The target is the peptidoglycan-associated lipoprotein Pal from Thermodesulfobacteriota, or possibly one domain of it.

Target sequence: MQSTPAPEPRSLTESEIREQQRKQVQREVGNMIFFAFNSYELTPESRNILSTKADSLKKYSLFNLVIEGHCDERGTSEYNLALGERRAKASQQFLNHLGVAGERLTVVSCGKERPQDTGHSEAAWSKNRRDEFKIQN

Starting design, a 79-residue minibinder: MGSSKRKKVKKELKETQKAIKLASKMYHKALNYLHFVAENRDKVSKEEIEKAKKKVKSISKILDKLESEKNKLERMLEQ

Backbone model:
Amino acid sequence: MQSTPAPEPRSLTESEIREQQRKQVQREVGNMIFFAFNSYELTPESRNILSTKADSLKKYSLFNLVIEGHCDERGTSEYNLALGERRAKASQQFLNHLGVAGERLTVVSCGKERPQDTGHSEAAWSKNRRDEFKIQN
Amino acid sequence: MGSSKRKKVKKELKETQKAIKLASKMYHKALNYLHFVAENRDKVSKEEIEKAKKKVKSISKILDKLESEKNKLERMLEQ
């Protein structure tokens, strides 16, 4: 009986290569950005983070991005829905400035309904004043 | 782009940035008013709350247009 050599590792299929790209793009765009109280201004740190996302999105043109705007608990739901929308639009507009087509970017406001930290202190609230970024299927 | 055209674009960009600052102040005033009427919803009509929401949305659309104009001008200066 002849023995066979161990099979060579198979090459990746196109589907597997696309999944590796998706995972890499998700990692590259997943960093949150944060805001001061009652603000939708992008800090220099936030602009740097968004620039990295823009580079990834331009390199991998098949991926779309959902931008979720979030707020801390203070204020009414109506106030925070509007503020969250403006926060998400700030990111959208900056990515568009950097060359990401607007049709690839979806804005959603979560207001105060999805806290990252449920605490009642500035430490918790600073984590909640944020945009989140998710690759869209 | 020639030197004269570049100076004109830079001037337009500065005016657009000033307009964004003004619109942002108006947005915050409108947002604060929306907060006030929503906090006092038992003392104001639903129509007043919807009017405040529409005002916030209207200024938000103005900001969207101004930011788009700023982006266009910035791209022209990068060429």

The site on Pal combines loop residues N38, Y40, G75 and T76 with a helical stretch from E78 to H97, and the binder lays two helices against it. Every structure here is predicted, and every statement about binding rests on evaluating those models, not on measurement. Each round mutates the parent sequence, meaning the best design so far. Mutations always refer to the binder.

## Round 1: L31F

With L31F, the predicted association with Pal deteriorates sharply. L31, in the binder's first helix, rests against Pal Y79 and L83, whereas the phenylalanine variant cannot be placed reliably. Both side chains are hydrophobic, so the bulk and rigidity of the ring are the likely problem.

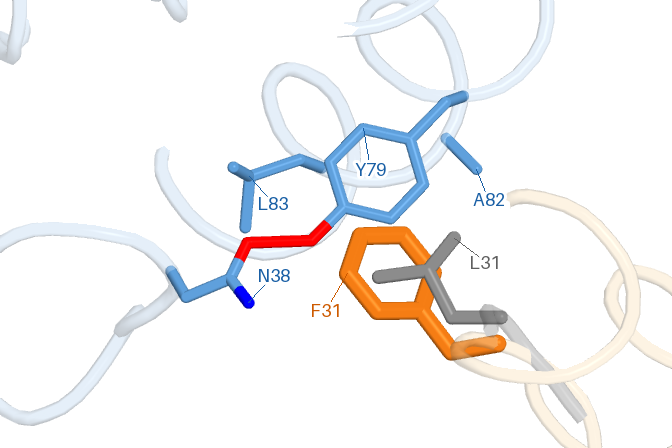
L31F beside Pal N38, Y79, A82 and L83, with the old side chain gray, the new one orange and target residues blue. These views use one predicted model apiece and draw its polar contacts as dashes; a bond that most other predictions lack is treated as absent in the text.

## Round 2: S24I + S60W + E74A

The variant S24I + S60W + E74A shows a large loss of predicted affinity. In the parent, binder S24, S60 and E74 hydrogen-bond to Pal Y40, R86 and H97, respectively. The replacements give up those polar groups, and no dependable complex emerges. Tryptophan may also crowd R86, but the mutations cannot be separated.

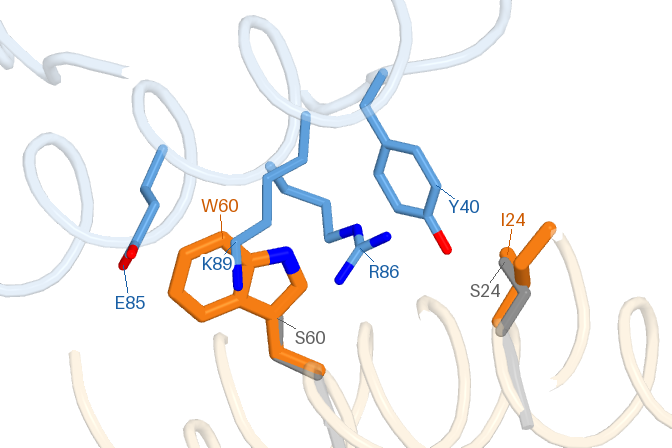
S60W and S24I laid onto the parent pose, near Pal Y40, E85, R86 and K89.

## Round 3: Y27W + E74F + E78A

Per the model, Y27W + E74F + E78A greatly boosts affinity. Binder Y27 lies against Pal Y40 and R86 and hydrogen-bonds to the A82 backbone. Tryptophan gives up that bond but keeps both neighbors and reaches Pal L83, plausibly burying more nonpolar surface.

In the second helix, F74 retains contact with Pal H97 without the glutamate's hydrogen bond. The binder's own E78 only grazes H97, and alanine there makes no lasting contact. No single mutation can be credited, and all three enter the parent sequence.

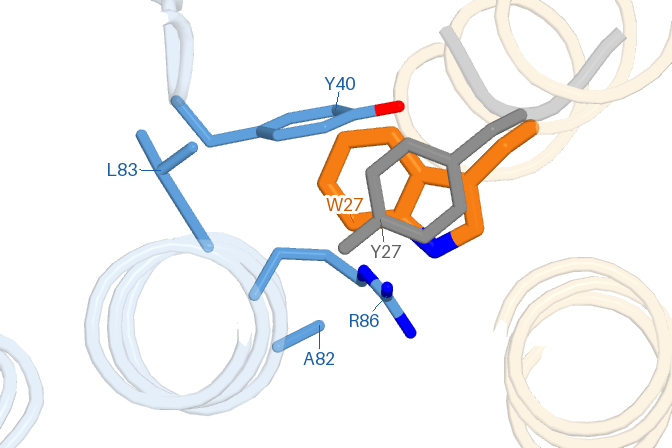
Y27W among Pal Y40, A82, L83 and R86.

## Round 4: L34G + A38Y + D64K

Placed in the parent sequence, L34G + A38Y + D64K shifts predicted binding very unfavorably. Binder L34 and A38 normally touch Pal E78, with A38 also meeting T76, while D64 forms salt bridges with Pal R86 and K89. The variant's position is unresolved. Lysine would face like charges, glycine may loosen the helix, and tyrosine adds bulk, so any could contribute.

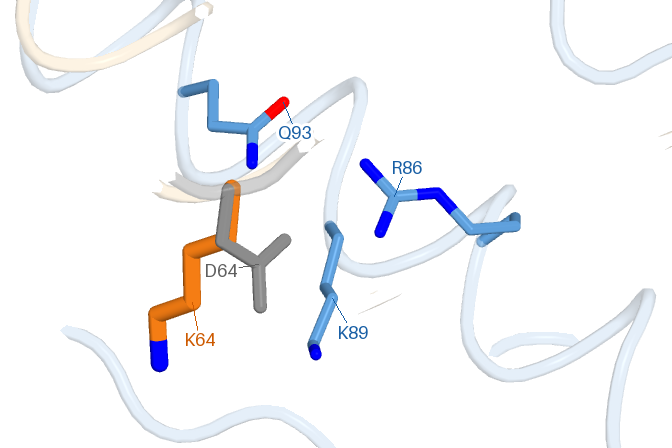
D64K laid onto the parent pose, near Pal R86, K89 and Q93.

## Round 5: D64P

Given D64P, predicted binding drops steeply, and the model finds no convincing arrangement. Proline removes the carboxylate that pairs with Pal R86 and K89. It also lacks the backbone NH needed within a helix, so lost charge and distortion of the second helix are both plausible causes.

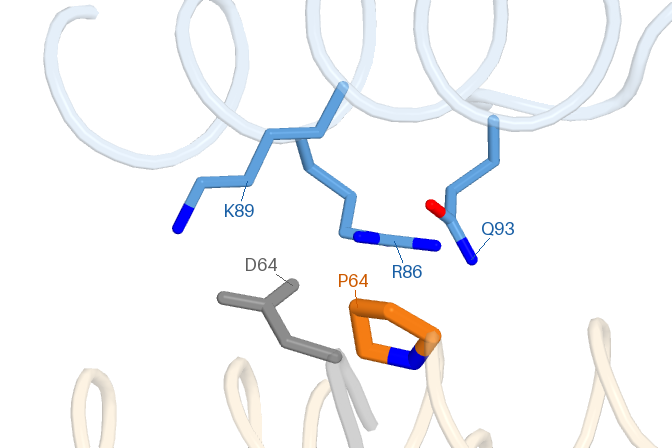
D64P near Pal R86, K89 and Q93.

## Round 6: H35N

By the model's reckoning, the H35N variant is a stronger binder than the parent sequence. Binder H35 touches Pal G75 and Y79 and hydrogen-bonds to the T76 backbone. Asparagine loses the G75 contact, keeps the others and adds a further hydrogen bond to T76, while binder E39 comes to rest against that threonine. A compact amide appears to suit this loop better than a ring. H35N is carried forward.

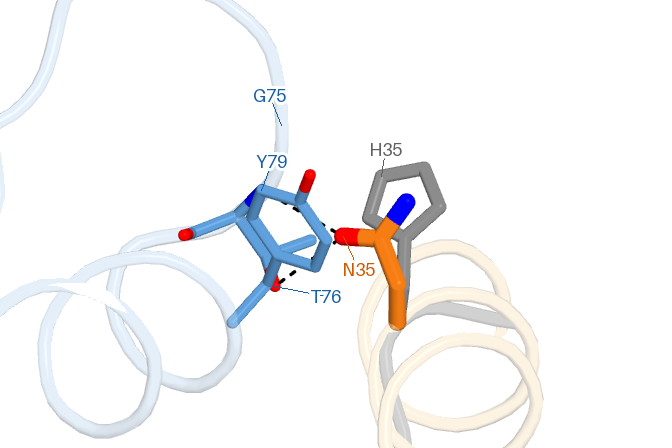
H35N beside Pal G75, T76 and Y79.

## Round 7: L31Y + A38H + R75Q

With L31Y + A38H + R75Q, the modelled association becomes far weaker, and the binder's placement is uncertain. Rings replace binder L31, against Pal Y79, and binder A38, against Pal T76 and E78. Binder R75 only brushes Pal N96, so crowding in the first helix seems the likelier explanation.

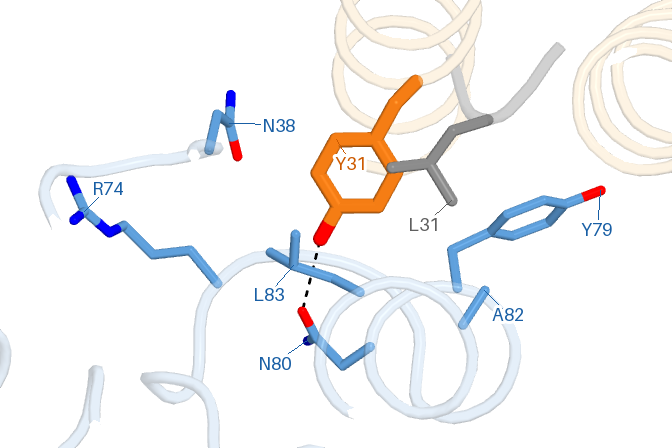
L31Y near Pal N38, R74, Y79, N80, A82 and L83.

## Round 8: D64Y

The D64Y variant loses predicted affinity. Tyrosine contacts Pal Q93 and keeps a hydrogen bond to it through the backbone, and binder S68 gains a bond to Q93. However, the salt bridges to Pal R86 and K89 disappear. So do binder L63's contact with R86 and the backbone hydrogen bonds linking binder S60 to R86 and binder N71 to Q93. The aspartate thus appears to help seat much of the second helix.

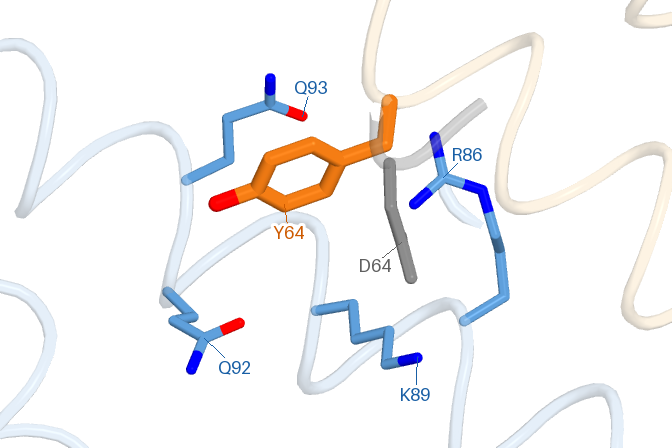
D64Y near Pal R86, K89, Q92 and Q93.

## Round 9: A38L + K53L + D64E

Per the model, A38L + K53L + D64E probably lowers affinity a great deal. No trustworthy complex is obtained. Binder A38 and K53 both adjoin Pal E78, and the leucines put bulkier or uncharged groups beside that acid. D64E preserves the charge facing Pal R86 and K89 but lengthens its reach. Keeping that charge does not secure this combination, although glutamate itself may not be at fault.

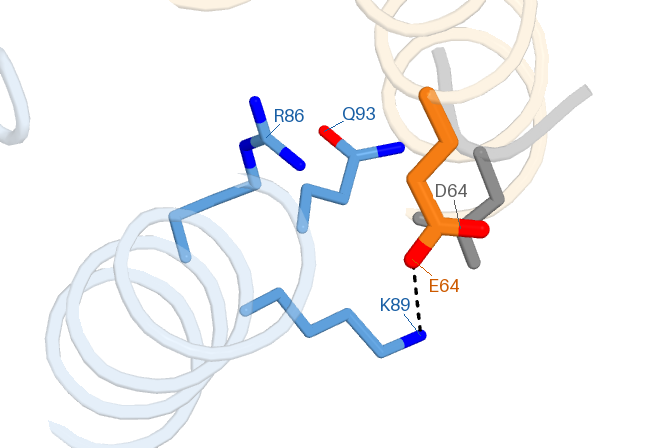
D64E near Pal R86, K89 and Q93.

## Round 10: L31V + N35Q + F74L

Introducing L31V + N35Q + F74L into the parent sequence shifts computed binding strongly for the worse. Yet binder V31 still meets Pal Y79, and L74 still meets Pal H97. Binder Q35 keeps the hydrogen bonds to Pal T76 and the contact with Y79, and also reaches G75. These contacts do not explain the loss.

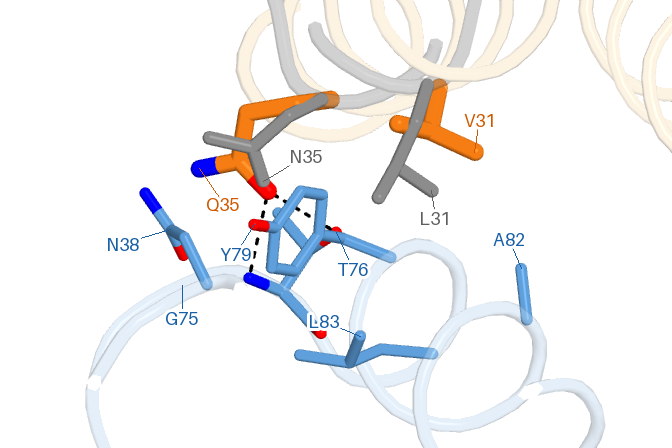
N35Q and L31V near Pal N38, G75, T76, Y79, A82 and L83.

## Round 11: W27K + H28N + S60W

Predicted binding falls drastically given W27K + H28N + S60W, with no well-defined complex. In the parent, binder W27 spans Pal Y40, L83 and R86, binder H28 touches Y40 and bonds to the N38 backbone, and binder S60 bonds to R86. The variant removes both rings beside Y40 and could press a positive charge and a bulky indole toward R86. S60W has now appeared in two heavily weakened models, though never alone.

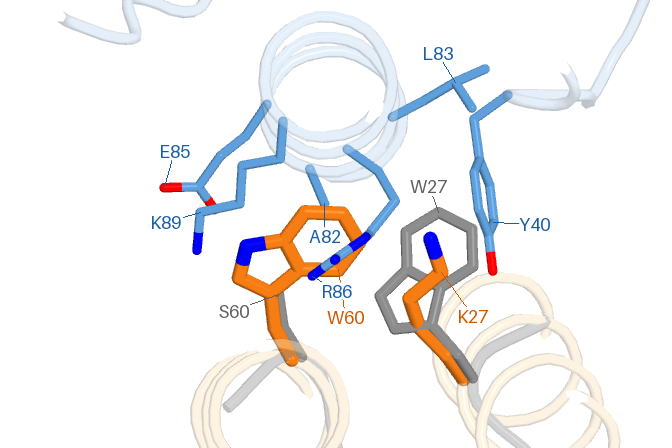
W27K and S60W laid onto the parent pose, near Pal Y40, A82, L83, E85, R86 and K89.

## Round 12: L31Y

The model rates the L31Y variant a much weaker binder than the parent sequence. Replacing the leucine against Pal Y79 is enough to leave the complex unresolved, so this mutation could account for round 7 by itself. Together with L31F, it suggests too little room for an aromatic ring.

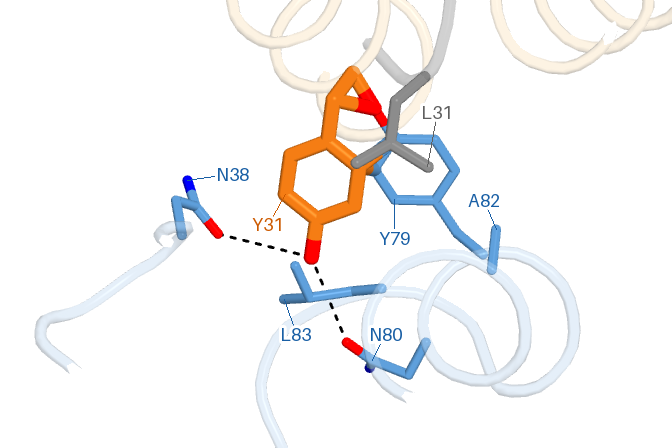
L31Y near Pal N38, Y79, N80, A82 and L83.

## Round 13: L31R + E39Q + K53P

With L31R + E39Q + K53P, the predicted association deteriorates severely, and no credible placement remains. Arginine brings a long, charged side chain to leucine's nonpolar contact with Pal Y79. Proline may disturb the second helix where binder K53 meets Pal E78. E39Q, beside Pal T76, is chemically milder, but the individual effects are unknown.

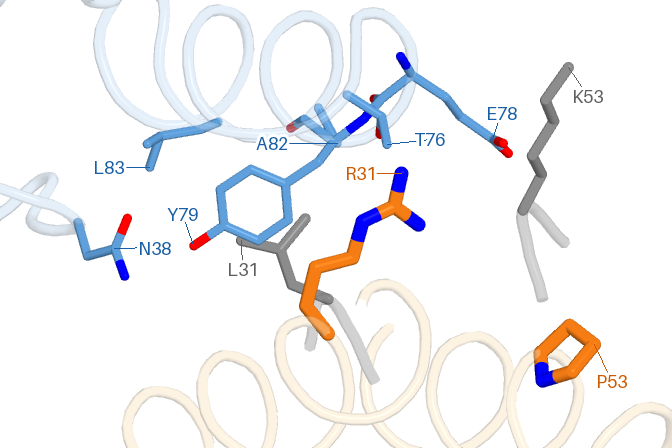
L31R and K53P near Pal N38, T76, E78, Y79, A82 and L83.

## Round 14: W27M + H28V + R41L

The variant W27M + H28V + R41L suffers a large loss of predicted affinity. Binder M27 still touches Pal Y40 and R86 but not L83. V28 gives up histidine's contacts with Pal N38 and Y40, and L41, in the binder's loop, gives up the salt bridge to Pal E78. Binder L31 gains Pal A82, but binder S60 and N71 lose their backbone hydrogen bonds to Pal R86 and Q93. The decline probably reflects this widespread thinning of the interface.

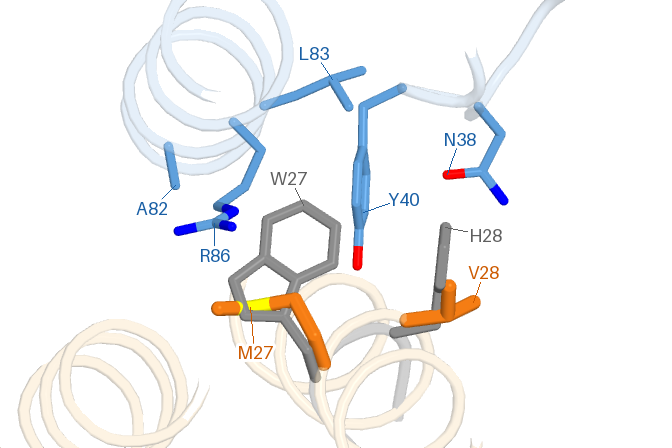
W27M and H28V near Pal N38, Y40, A82, L83 and R86.

## Round 15: N32D + K53Q + L63Q

Per the model, N32D + K53Q + L63Q leaves affinity about unchanged. Binder position 32 stays marginal, near Pal N38, and Q53 only skims Pal E78. Binder Q63 keeps leucine's contact with Pal R86 and adds a hydrogen bond to Y40, while binder N71 gains one to Pal H97. The new bonds may merely offset lost packing or the cost of shedding water. The parent sequence is retained.

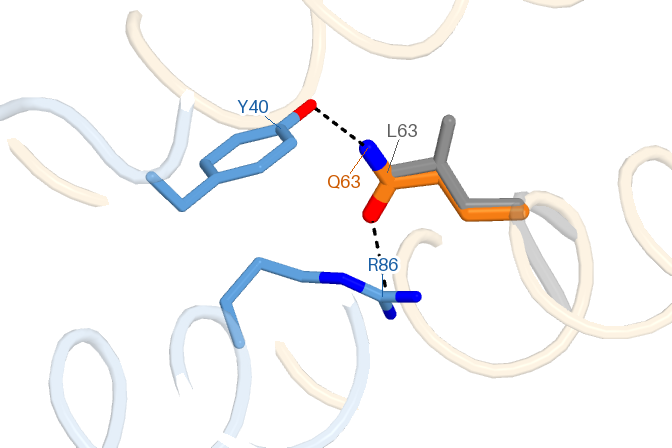
L63Q beside Pal Y40 and R86.

## Round 16: F36E + K51E + E69K

In the parent sequence, F36E + K51E + E69K leaves predicted binding about where it was. None of these binder positions has a persistent contact with Pal before or after, which probably explains why even charge reversals are tolerated. The mutations are not kept.

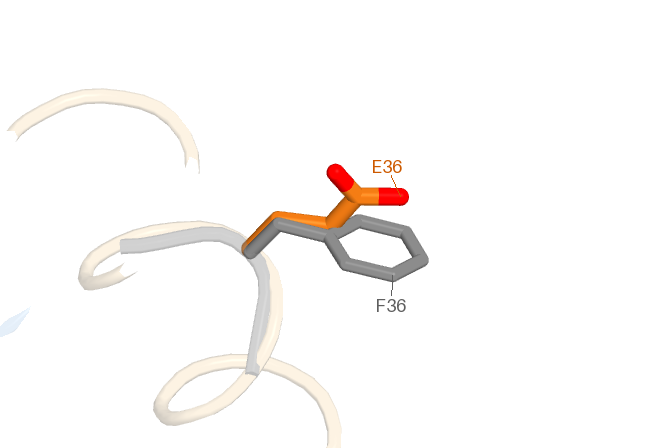
F36E, with no Pal residue close enough to be drawn.

## Round 17: F74L

Given F74L, predicted binding stays roughly level, and the parent keeps phenylalanine. Leucine rests against Pal H97 as the ring does, so aromaticity seems unnecessary here. This points to L31V, N35Q or both as the source of the loss in round 10.

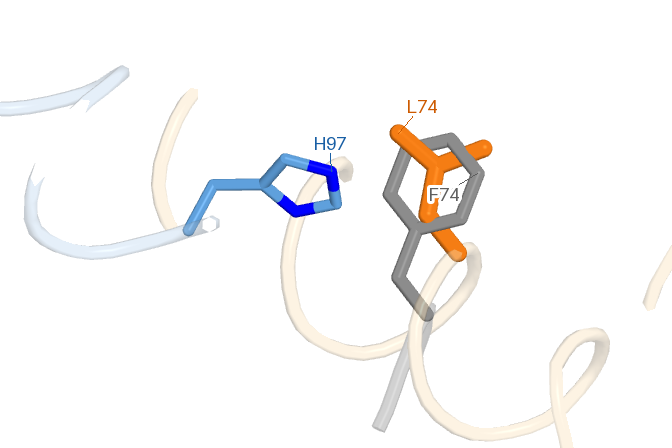
F74L beside Pal H97.

## Round 18: A38Y

By the model's reckoning, A38Y makes a weaker binder than the parent sequence. Tyrosine touches Pal T76 and E78, as alanine does. However, binder E39 loses its contact with T76 and binder R41 loses its salt bridge to Pal E78, although binder K53 forms one instead. The larger side chain seems to displace useful neighbors.

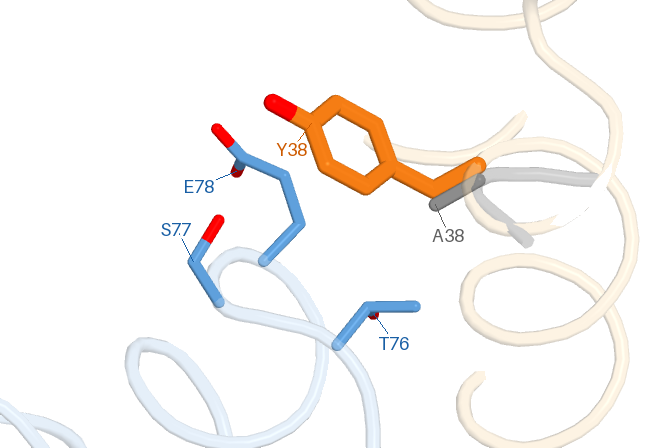
A38Y beside Pal T76, S77 and E78.

## Final design and the preferences of the site

The best design is the round 6 sequence, carrying Y27W + H35N + E74F + E78A. It is predicted to bind far better than the starting design, and its interface is modelled with confidence.

Final sequence: MGSSKRKKVKKELKETQKAIKLASKMWHKALNYLNFVAENRDKVSKEEIEKAKKKVKSISKILDKLESEKNKLFRMLAQ

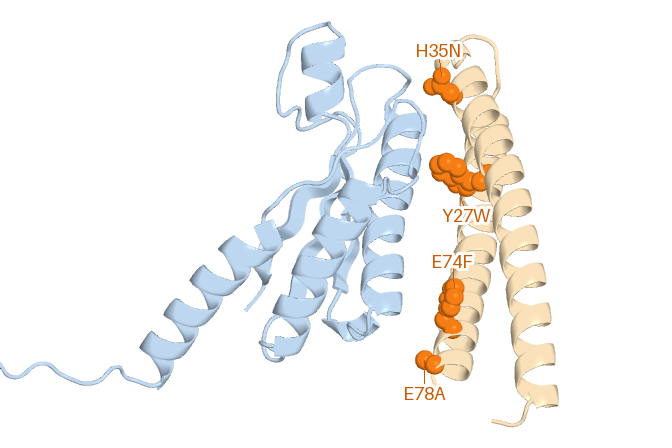
The final complex, with Pal pale blue, the binder pale orange and side chains that differ from the start as orange spheres.

In the binder's first helix, the predictions favor leucine at 31 against Pal Y79, a short amide at 35 to hydrogen-bond with Pal T76, and a small residue at 38. They also favor designs with tryptophan at 27, spanning Pal Y40, L83 and R86. Binder S24, H28 and R41 supply polar contacts to Pal Y40, N38 and E78, respectively, though none of these four positions is changed alone.

In the second helix, the predictions favor aspartate at 64, facing Pal R86 and K89, with serine retained at 60. Phenylalanine and leucine serve about equally at 74 against Pal H97. Binder positions 32, 53 and 63 tolerate the polar replacements tried together, as do the non-contacting positions 36, 51 and 69.

The clearest things to avoid are aromatic rings at 31, tyrosine at 38, and proline or tyrosine in place of the aspartate at 64. Tryptophan at 60 and arginine at 31 are also suspect, on the evidence of combinations only.